User: An exposed leucine sits on a helix beside a cluster of acidic side chains in my target, an NADPH-dependent FMN reductase-like domain-containing protein. How does a nanobody meet that site?

The target sequence is: MKVIGIIGSPRKDGNTTYLMKRVLEVLDNNFETEMIFLKELDINPCEGCHSCVNKGNCIIEDDMQLIFEKLKKSSVILLSSPVYMGGTTSRLRIFMERTWHLRKGQLKNKIASYIVVGRRDLGVAVNEIEEYFSRIKALKLSGIIGYGFEKNDINKDHESLNNVARLSNQILNLYKTKNL

The starting nanobody is: QVQLVESGGGLVQAGGSLRLSCAASGRTSSIFMMGWFRQAPGKEREFVAAIRRPSGRTYYADSVKGRFTISRDNAKNTVYLQMNSLKPEDTAVYYCAANEGLTDDHPNPALYEYWGQGTQVTVSS

The two are predicted to dock like this:
Amino acid sequence: MKVIGIIGSPRKDGNTTYLMKRVLEVLDNNFETEMIFLKELDINPCEGCHSCVNKGNCIIEDDMQLIFEKLKKSSVILLSSPVYMGGTTSRLRIFMERTWHLRKGQLKNKIASYIVVGRRDLGVAVNEIEEYFSRIKALKLSGIIGYGFEKNDINKDHESLNNVARLSNQILNLYKTKNL
Amino acid sequence: QVQLVESGGGLVQAGGSLRLSCAASGRTSSIFMMGWFRQAPGKEREFVAAIRRPSGRTYYADSVKGRFTISRDNAKNTVYLQMNSLKPEDTAVYYCAANEGLTDDHPNPALYEYWGQGTQVTVSS
């Protein structure tokens, strides 16, 4: 039983990373958890070559190749991003587009949710991630929307911190239900 | 679990060359970073070189840069260390190490979860 948390933020000590750590700490009681910082990886954008249609896997040999295998073995996928210019970070967008070949059912029915942090107007970033979850046919849970601008601002957002427990419990309960 | 077996160590004269191999077995498909460390008598284990298995990106300690080359053969699950222009100060036990975590802290031995038994390299003057 594996949970993969994807960090789209460039900052290891930022607000989105803090919330992801809190969620994974709760889930670590019942799941094997892994947090993946996209900033630490050599990942390239999709080239639009469509070689994966016939080959069943992306042909670009970079660090995304390990992420594909980890996603397929996971039960729960958590995506996180700050809001940059109204949307997700480019790193998270690259992650999403590079997994296009996995839309054919390889990720179907995995539990998916998000953590999005910004100053205001977070809906476009959330909608981007939710559309991605629909494209991979995941079971979507409402995620965490957090409000913070400067480092450590999220520590003062009690609603987002309360949603750590809510989301974590919903993940556990949904996982138990789908395995009955 | 991943098992690592080094080979290719031995005695060589200063200025000579040696090639170390590290064969990985077990659950090798998830290995992210493979590297080489060395330990001389009375010294701490020090970083030599590392390679990201998926991307092929390489890293070298300053003391070996330009003389040593790390490479990989993913079909054989093997990493190589080509050591050229060897010096007496390169004398050490060389350890292969591997990690599955997707974190770039390559010079830190604590990153690596799996270690080989080591192979002795001795460079005579």

Reply: All structures and binding effects here are computed, not measured, and may be mistaken. Nanobody numbering simply follows the chain.

That leucine is the target's Leu66. From the binder, Phe32 in CDR1 rests against it, Leu41 and Asp63. In CDR2, Pro54 touches Asp63 and Leu66, while Arg52, Ser55 and Arg57 gather around the target's Asp42. In CDR3, Leu102 lies across Ile36, Leu41, Leu66 and Lys70, and the backbone of Asp104 hydrogen-bonds to Glu40.

User: What happens with S30I and D104R together?

Reply: The pair ranks far worse than the start. The binder's Ser30 only grazes Leu66 and Asp104 bonds to Glu40, but after the edits no reliable pose emerges. Neither edit can be blamed separately.

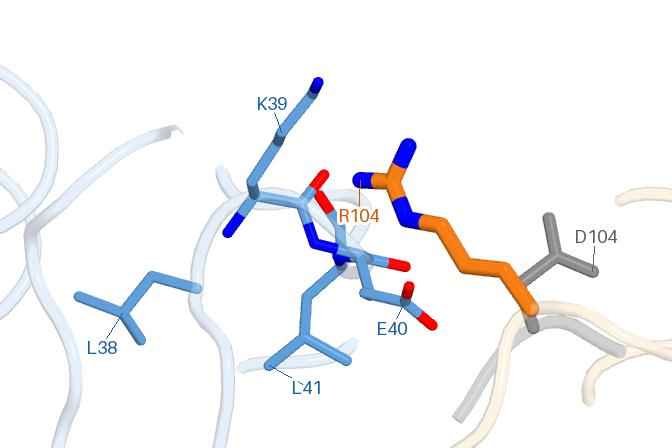
D104R overlaid on the earlier pose near Lys39, Glu40 and Leu41, with the old side chain gray, the new one orange and target residues blue. Dashes in these pictures mark polar contacts in a single prediction; some don't hold up in repeat predictions, and the text doesn't count them.

User: And L102R with D104H, both in CDR3?

Reply: Predicted affinity is far lower, and the binder's placement becomes uncertain. Arginine replaces a leucine lying on the target's Ile36, Leu41 and Leu66, so a charge on that greasy surface may be costly, though the histidine could also contribute.

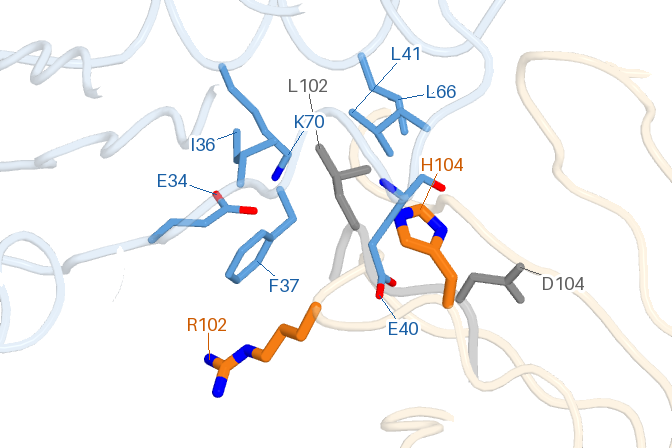
L102R and D104H overlaid on the earlier pose near Ile36, Glu40, Leu41, Leu66 and Lys70.

User: What about F32R alone?

Reply: Computed binding drops sharply, leaving no dependable pose. Arginine could in principle pair with the target's Asp63, but that apparently cannot replace a ring covering Leu41 and Leu66.

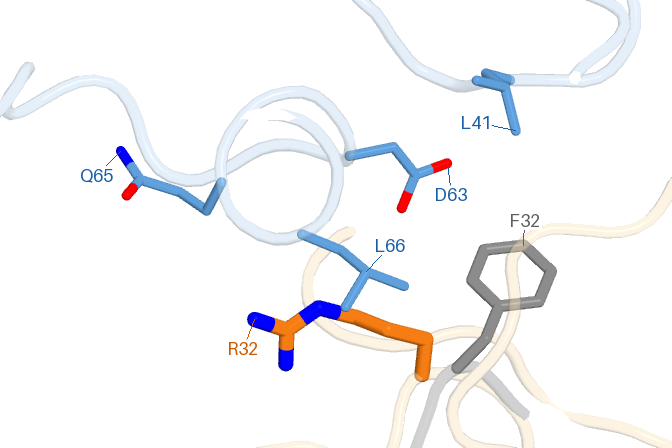
F32R beside the target's Leu41, Asp63 and Leu66.

User: How does P54Y in CDR2 fare?

Reply: It ranks better and becomes the running best. Proline touches the target's Asp63 and Leu66; tyrosine gives up Asp63 but spreads over Glu61, Asp62, Gln65 and Leu66. That broader cover probably outweighs the binder's Ser55 losing touch with Asp62.

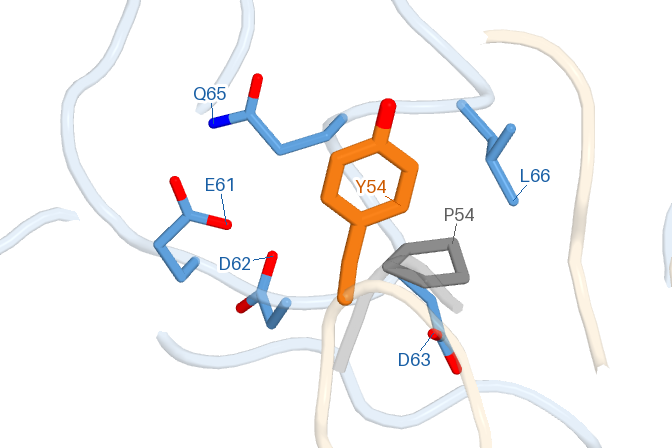
P54Y beside the target's Glu61, Asp62, Asp63, Gln65 and Leu66.

User: What does Y54S do to that design?

Reply: It is predicted to weaken binding. Serine only skims the surface that tyrosine covers, and the binder's Leu102 slips off Leu66, although Ser55 regains Asp62. A hydroxyl without the ring seems insufficient, so Tyr54 stays.

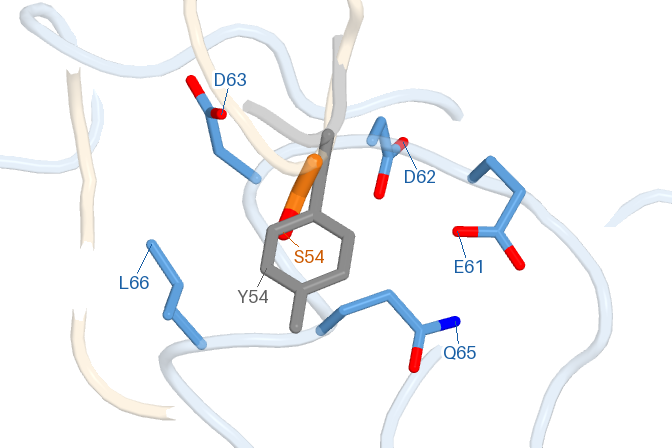
Y54S with target residues Glu61, Asp62, Gln65 and Leu66.

User: And Y54F combined with S55G?

Reply: This ranks worse than the running best. Phenylalanine keeps the same target partners as tyrosine, while glycine loses serine's hydrogen bond to Asp42. That bond is the likelier cause, but the missing tyrosine hydroxyl may matter too.

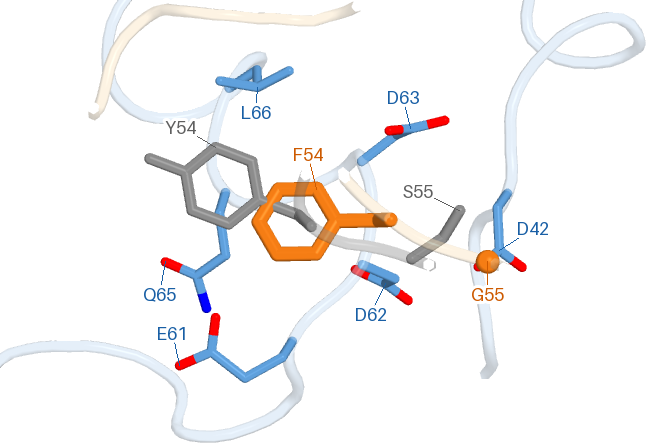
Y54F and S55G near the target's Asp42, Asp62, Gln65 and Leu66.

User: What comes of R52N?

Reply: The modelled interface deteriorates badly, with no trustworthy pose. The binder's Arg52 forms salt bridges with Asp42 and Asp63 and hydrogen-bonds to the backbone of Glu40. Asparagine, short and neutral, presumably cannot span those groups.

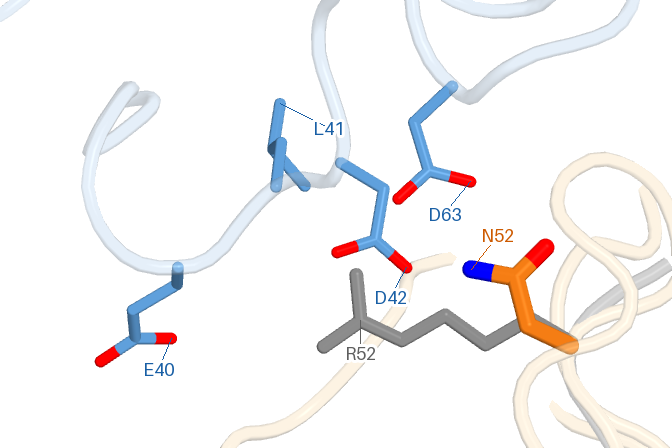
R52N overlaid on the earlier pose near Glu40, Asp42 and Asp63.

User: How about F32T?

Reply: Predicted affinity is much lower, and the binder again finds no settled position. Small and partly polar, threonine probably cannot fill the ring's space against the target's Leu41, Asp63 and Leu66.

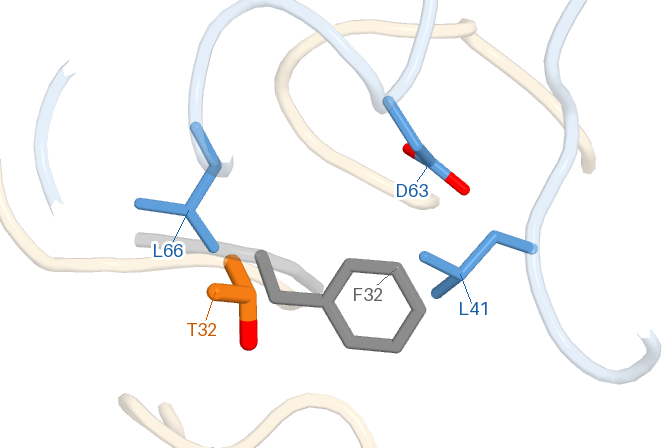
F32T beside the target's Leu41, Asp63 and Leu66.

User: What does N99M in CDR3 change?

Reply: Computed binding goes up, and Met99 joins Tyr54 in the running best. Neither asparagine nor methionine touches the target steadily. Elsewhere, the binder's Arg52 settles against Asp42 and Leu102 leaves Leu66. An effect on loop shape is possible, but the contacts do not explain the gain.

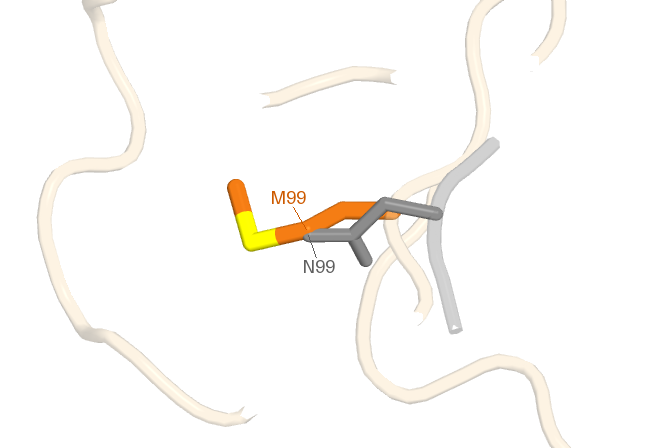
N99M, with no target residue close enough to be drawn.

User: And L102F on that background?

Reply: It ranks far worse. Phenylalanine retains the target's Ile36, Leu41 and Lys70 and adds Leu66, yet the backbone bond from the binder's Asp104 to Glu40 disappears. The rigid ring may push the loop out of place despite touching more of the target.

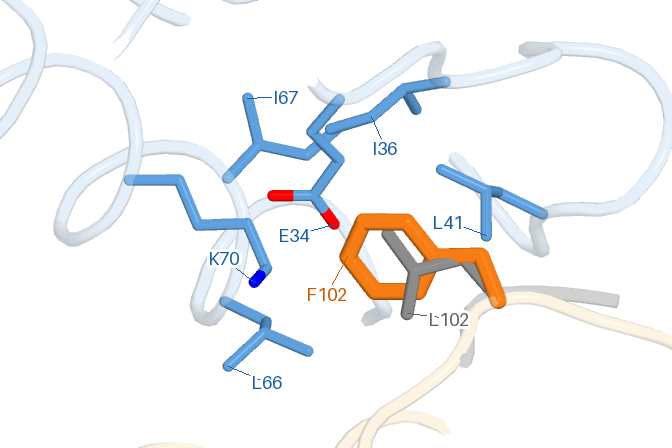
L102F among the target's Ile36, Leu41, Leu66 and Lys70.

User: What is the result of F32A?

Reply: It is predicted to weaken binding greatly. Alanine loses the target's Leu41 and Asp63 and merely brushes Leu66. The binder's Leu102 shifts from Ile36 toward Asp63 and Leu66, as if filling the hole, and Asp104 touches Glu40 without its hydrogen bond.

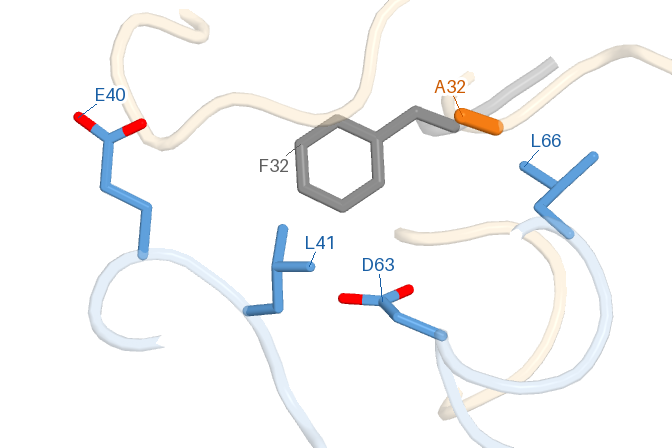
F32A with target residues Glu40, Leu41, Asp63 and Leu66.

User: How does R52Y turn out?

Reply: Computed binding falls steeply, and no convincing pose remains. Tyrosine is large and can donate a hydrogen bond, but it cannot form arginine's salt bridges with the target's Asp42 and Asp63, which suggests that charge matters here.

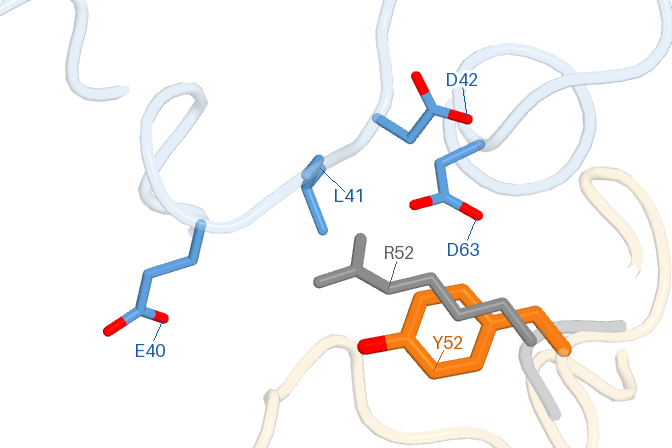
R52Y near the target's Glu40, Asp42 and Asp63.

User: What about G101K together with L102M?

Reply: The modelled interface improves, and both edits enter the running best. Methionine keeps the target's Leu41 and Lys70, leaves Ile36, and reaches Asp63, Leu66 and Ile67. The binder's Thr103 now hydrogen-bonds to Glu40, while Asp104 trades its bond there for simple contact and Arg52 lies less snugly against Asp42.

Lys101, like the glycine before it, has no steady partner. Methionine's flexible reach is a plausible explanation, but the pair shares the credit.

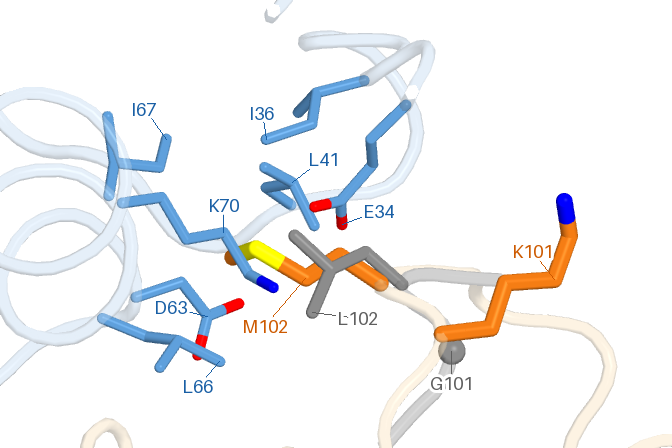
L102M and G101K near the target's Ile36, Leu41, Asp63, Leu66, Ile67 and Lys70.

User: And F32W with S55D?

Reply: Predicted affinity is far lower. Tryptophan keeps phenylalanine's partners, but Asp55 puts a negative charge beside the target's Asp42. The binder's Arg52 and Arg57 both lose their salt bridges to that residue, Thr103 loses its bond to Glu40, and Arg27 nears the like-charged Lys73. Repulsion at Asp42 is the natural suspect, though tryptophan's bulk may contribute.

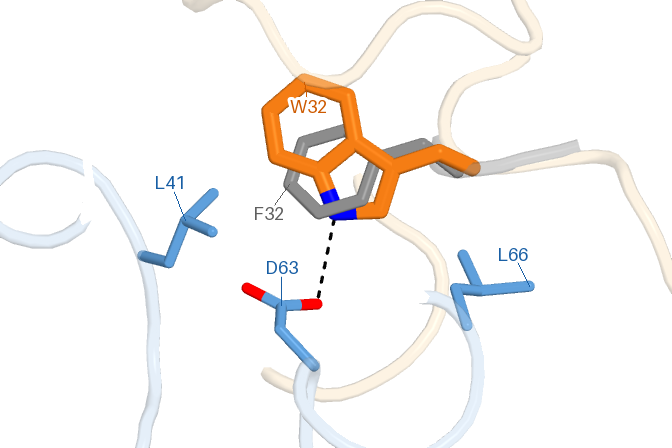
F32W beside the target's Leu41, Asp63 and Leu66.

User: How do F32L and R57N fare together?

Reply: They rank worse. Leucine holds the target's Asp63 and Leu66 but misses Leu41, and asparagine replaces the salt bridge to Asp42 with a hydrogen bond. The binder's Met102 also loses Asp63 and Ile67, while Tyr54 picks up Glu61. Either edit could account for the decline.

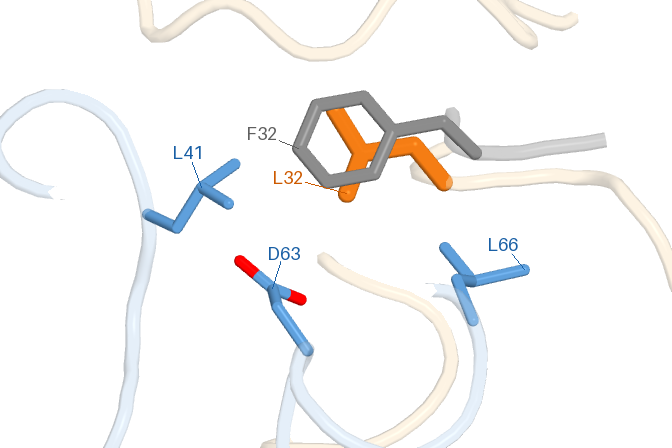
F32L with target residues Leu41, Asp63 and Leu66.

User: What does S30E in CDR1 do?

Reply: Computed binding is about the same, so Ser30 stays. Where serine hardly reaches Leu66, glutamate forms salt bridges with the target's Lys2 and Lys73. Such pairs at an exposed rim may gain little over contact with water.

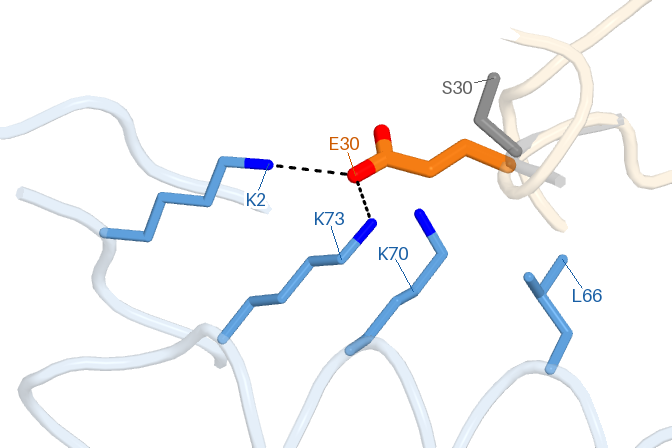
S30E near the target's Lys2, Leu66, Lys70 and Lys73.

User: And R52F?

Reply: The modelled interface deteriorates severely. Phenylalanine only grazes the target's Asp63, losing arginine's salt bridges and its bond to the Glu40 backbone. The binder's Arg57 switches from Asp42 to Asp63, Ser55 loses its bond to Asp42, and Tyr54 leaves Asp62. Arg52 thus appears to organize its neighbors as well.

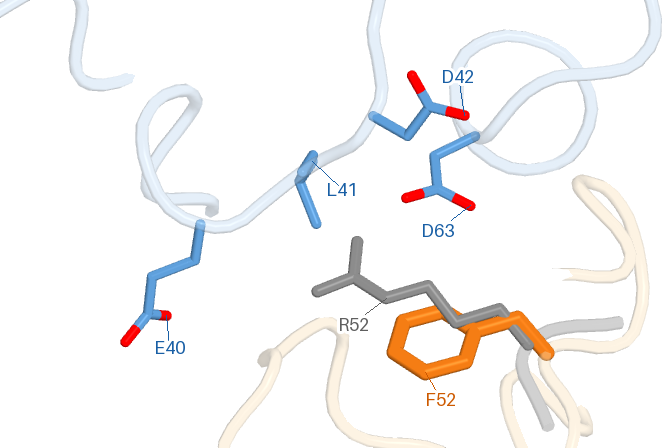
R52F beside the target's Glu40, Asp42 and Asp63.

User: What about S29A with D104V?

Reply: The ranking is essentially unchanged, and neither edit is kept. The binder's position 29 stays peripheral, and valine touches Glu40 as aspartate does. New backbone bonds from Glu100 to the target's Lys70 and Met102 to Glu34 may offset Thr103 losing its bond to Glu40, Phe32 leaving Asp63, and Arg27 approaching Lys73.

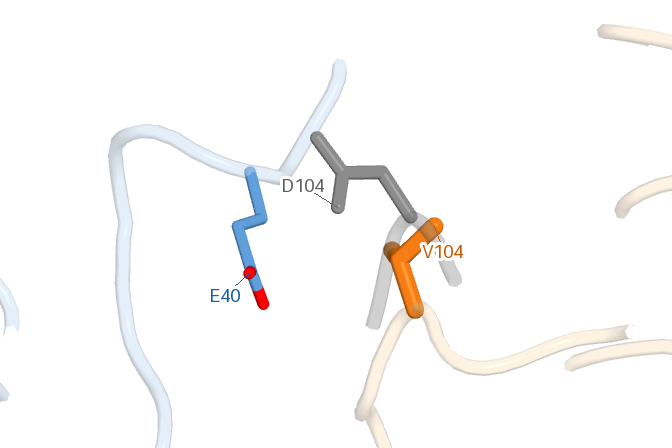
D104V beside the target's Glu40.

User: Which design comes out on top?

Reply: The one carrying P54Y, N99M, G101K and L102M. It ranks far better than the start, and its interface is predicted with confidence.

Its sequence is: QVQLVESGGGLVQAGGSLRLSCAASGRTSSIFMMGWFRQAPGKEREFVAAIRRYSGRTYYADSVKGRFTISRDNAKNTVYLQMNSLKPEDTAVYYCAAMEKMTDDHPNPALYEYWGQGTQVTVSS

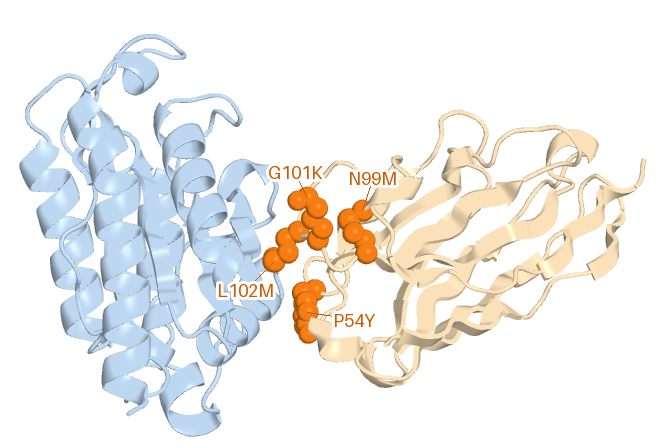
The whole final complex, with the target pale blue, the binder pale orange and side chains that differ from the start as orange spheres.

User: So what does this target want from a binder?

Reply: The predictions favor nonpolar cover for the target's Leu41 and Leu66, with positive charge and hydrogen-bond donors facing the acids beside them. On the binder, that means phenylalanine at 32 and a flexible nonpolar chain at 102, with methionine ranking best there when accompanied by Lys101. Arg52 bridges Asp42 and Asp63, supported at Asp42 by Ser55 and Arg57. A broad ring at 54, preferably tyrosine, covers Asp62, Gln65 and Leu66, and Thr103 bonds to Glu40. Met99 is favored without touching the target, while positions 29, 30 and 104 tolerate some changes.

The predictions argue against replacing Arg52, putting small or charged residues at 32, shrinking 54 to serine, or placing phenylalanine at 102. Less certainly, since those edits come in pairs, they also disfavor an acid next to the target's Asp42 and a charge on its hydrophobic patch.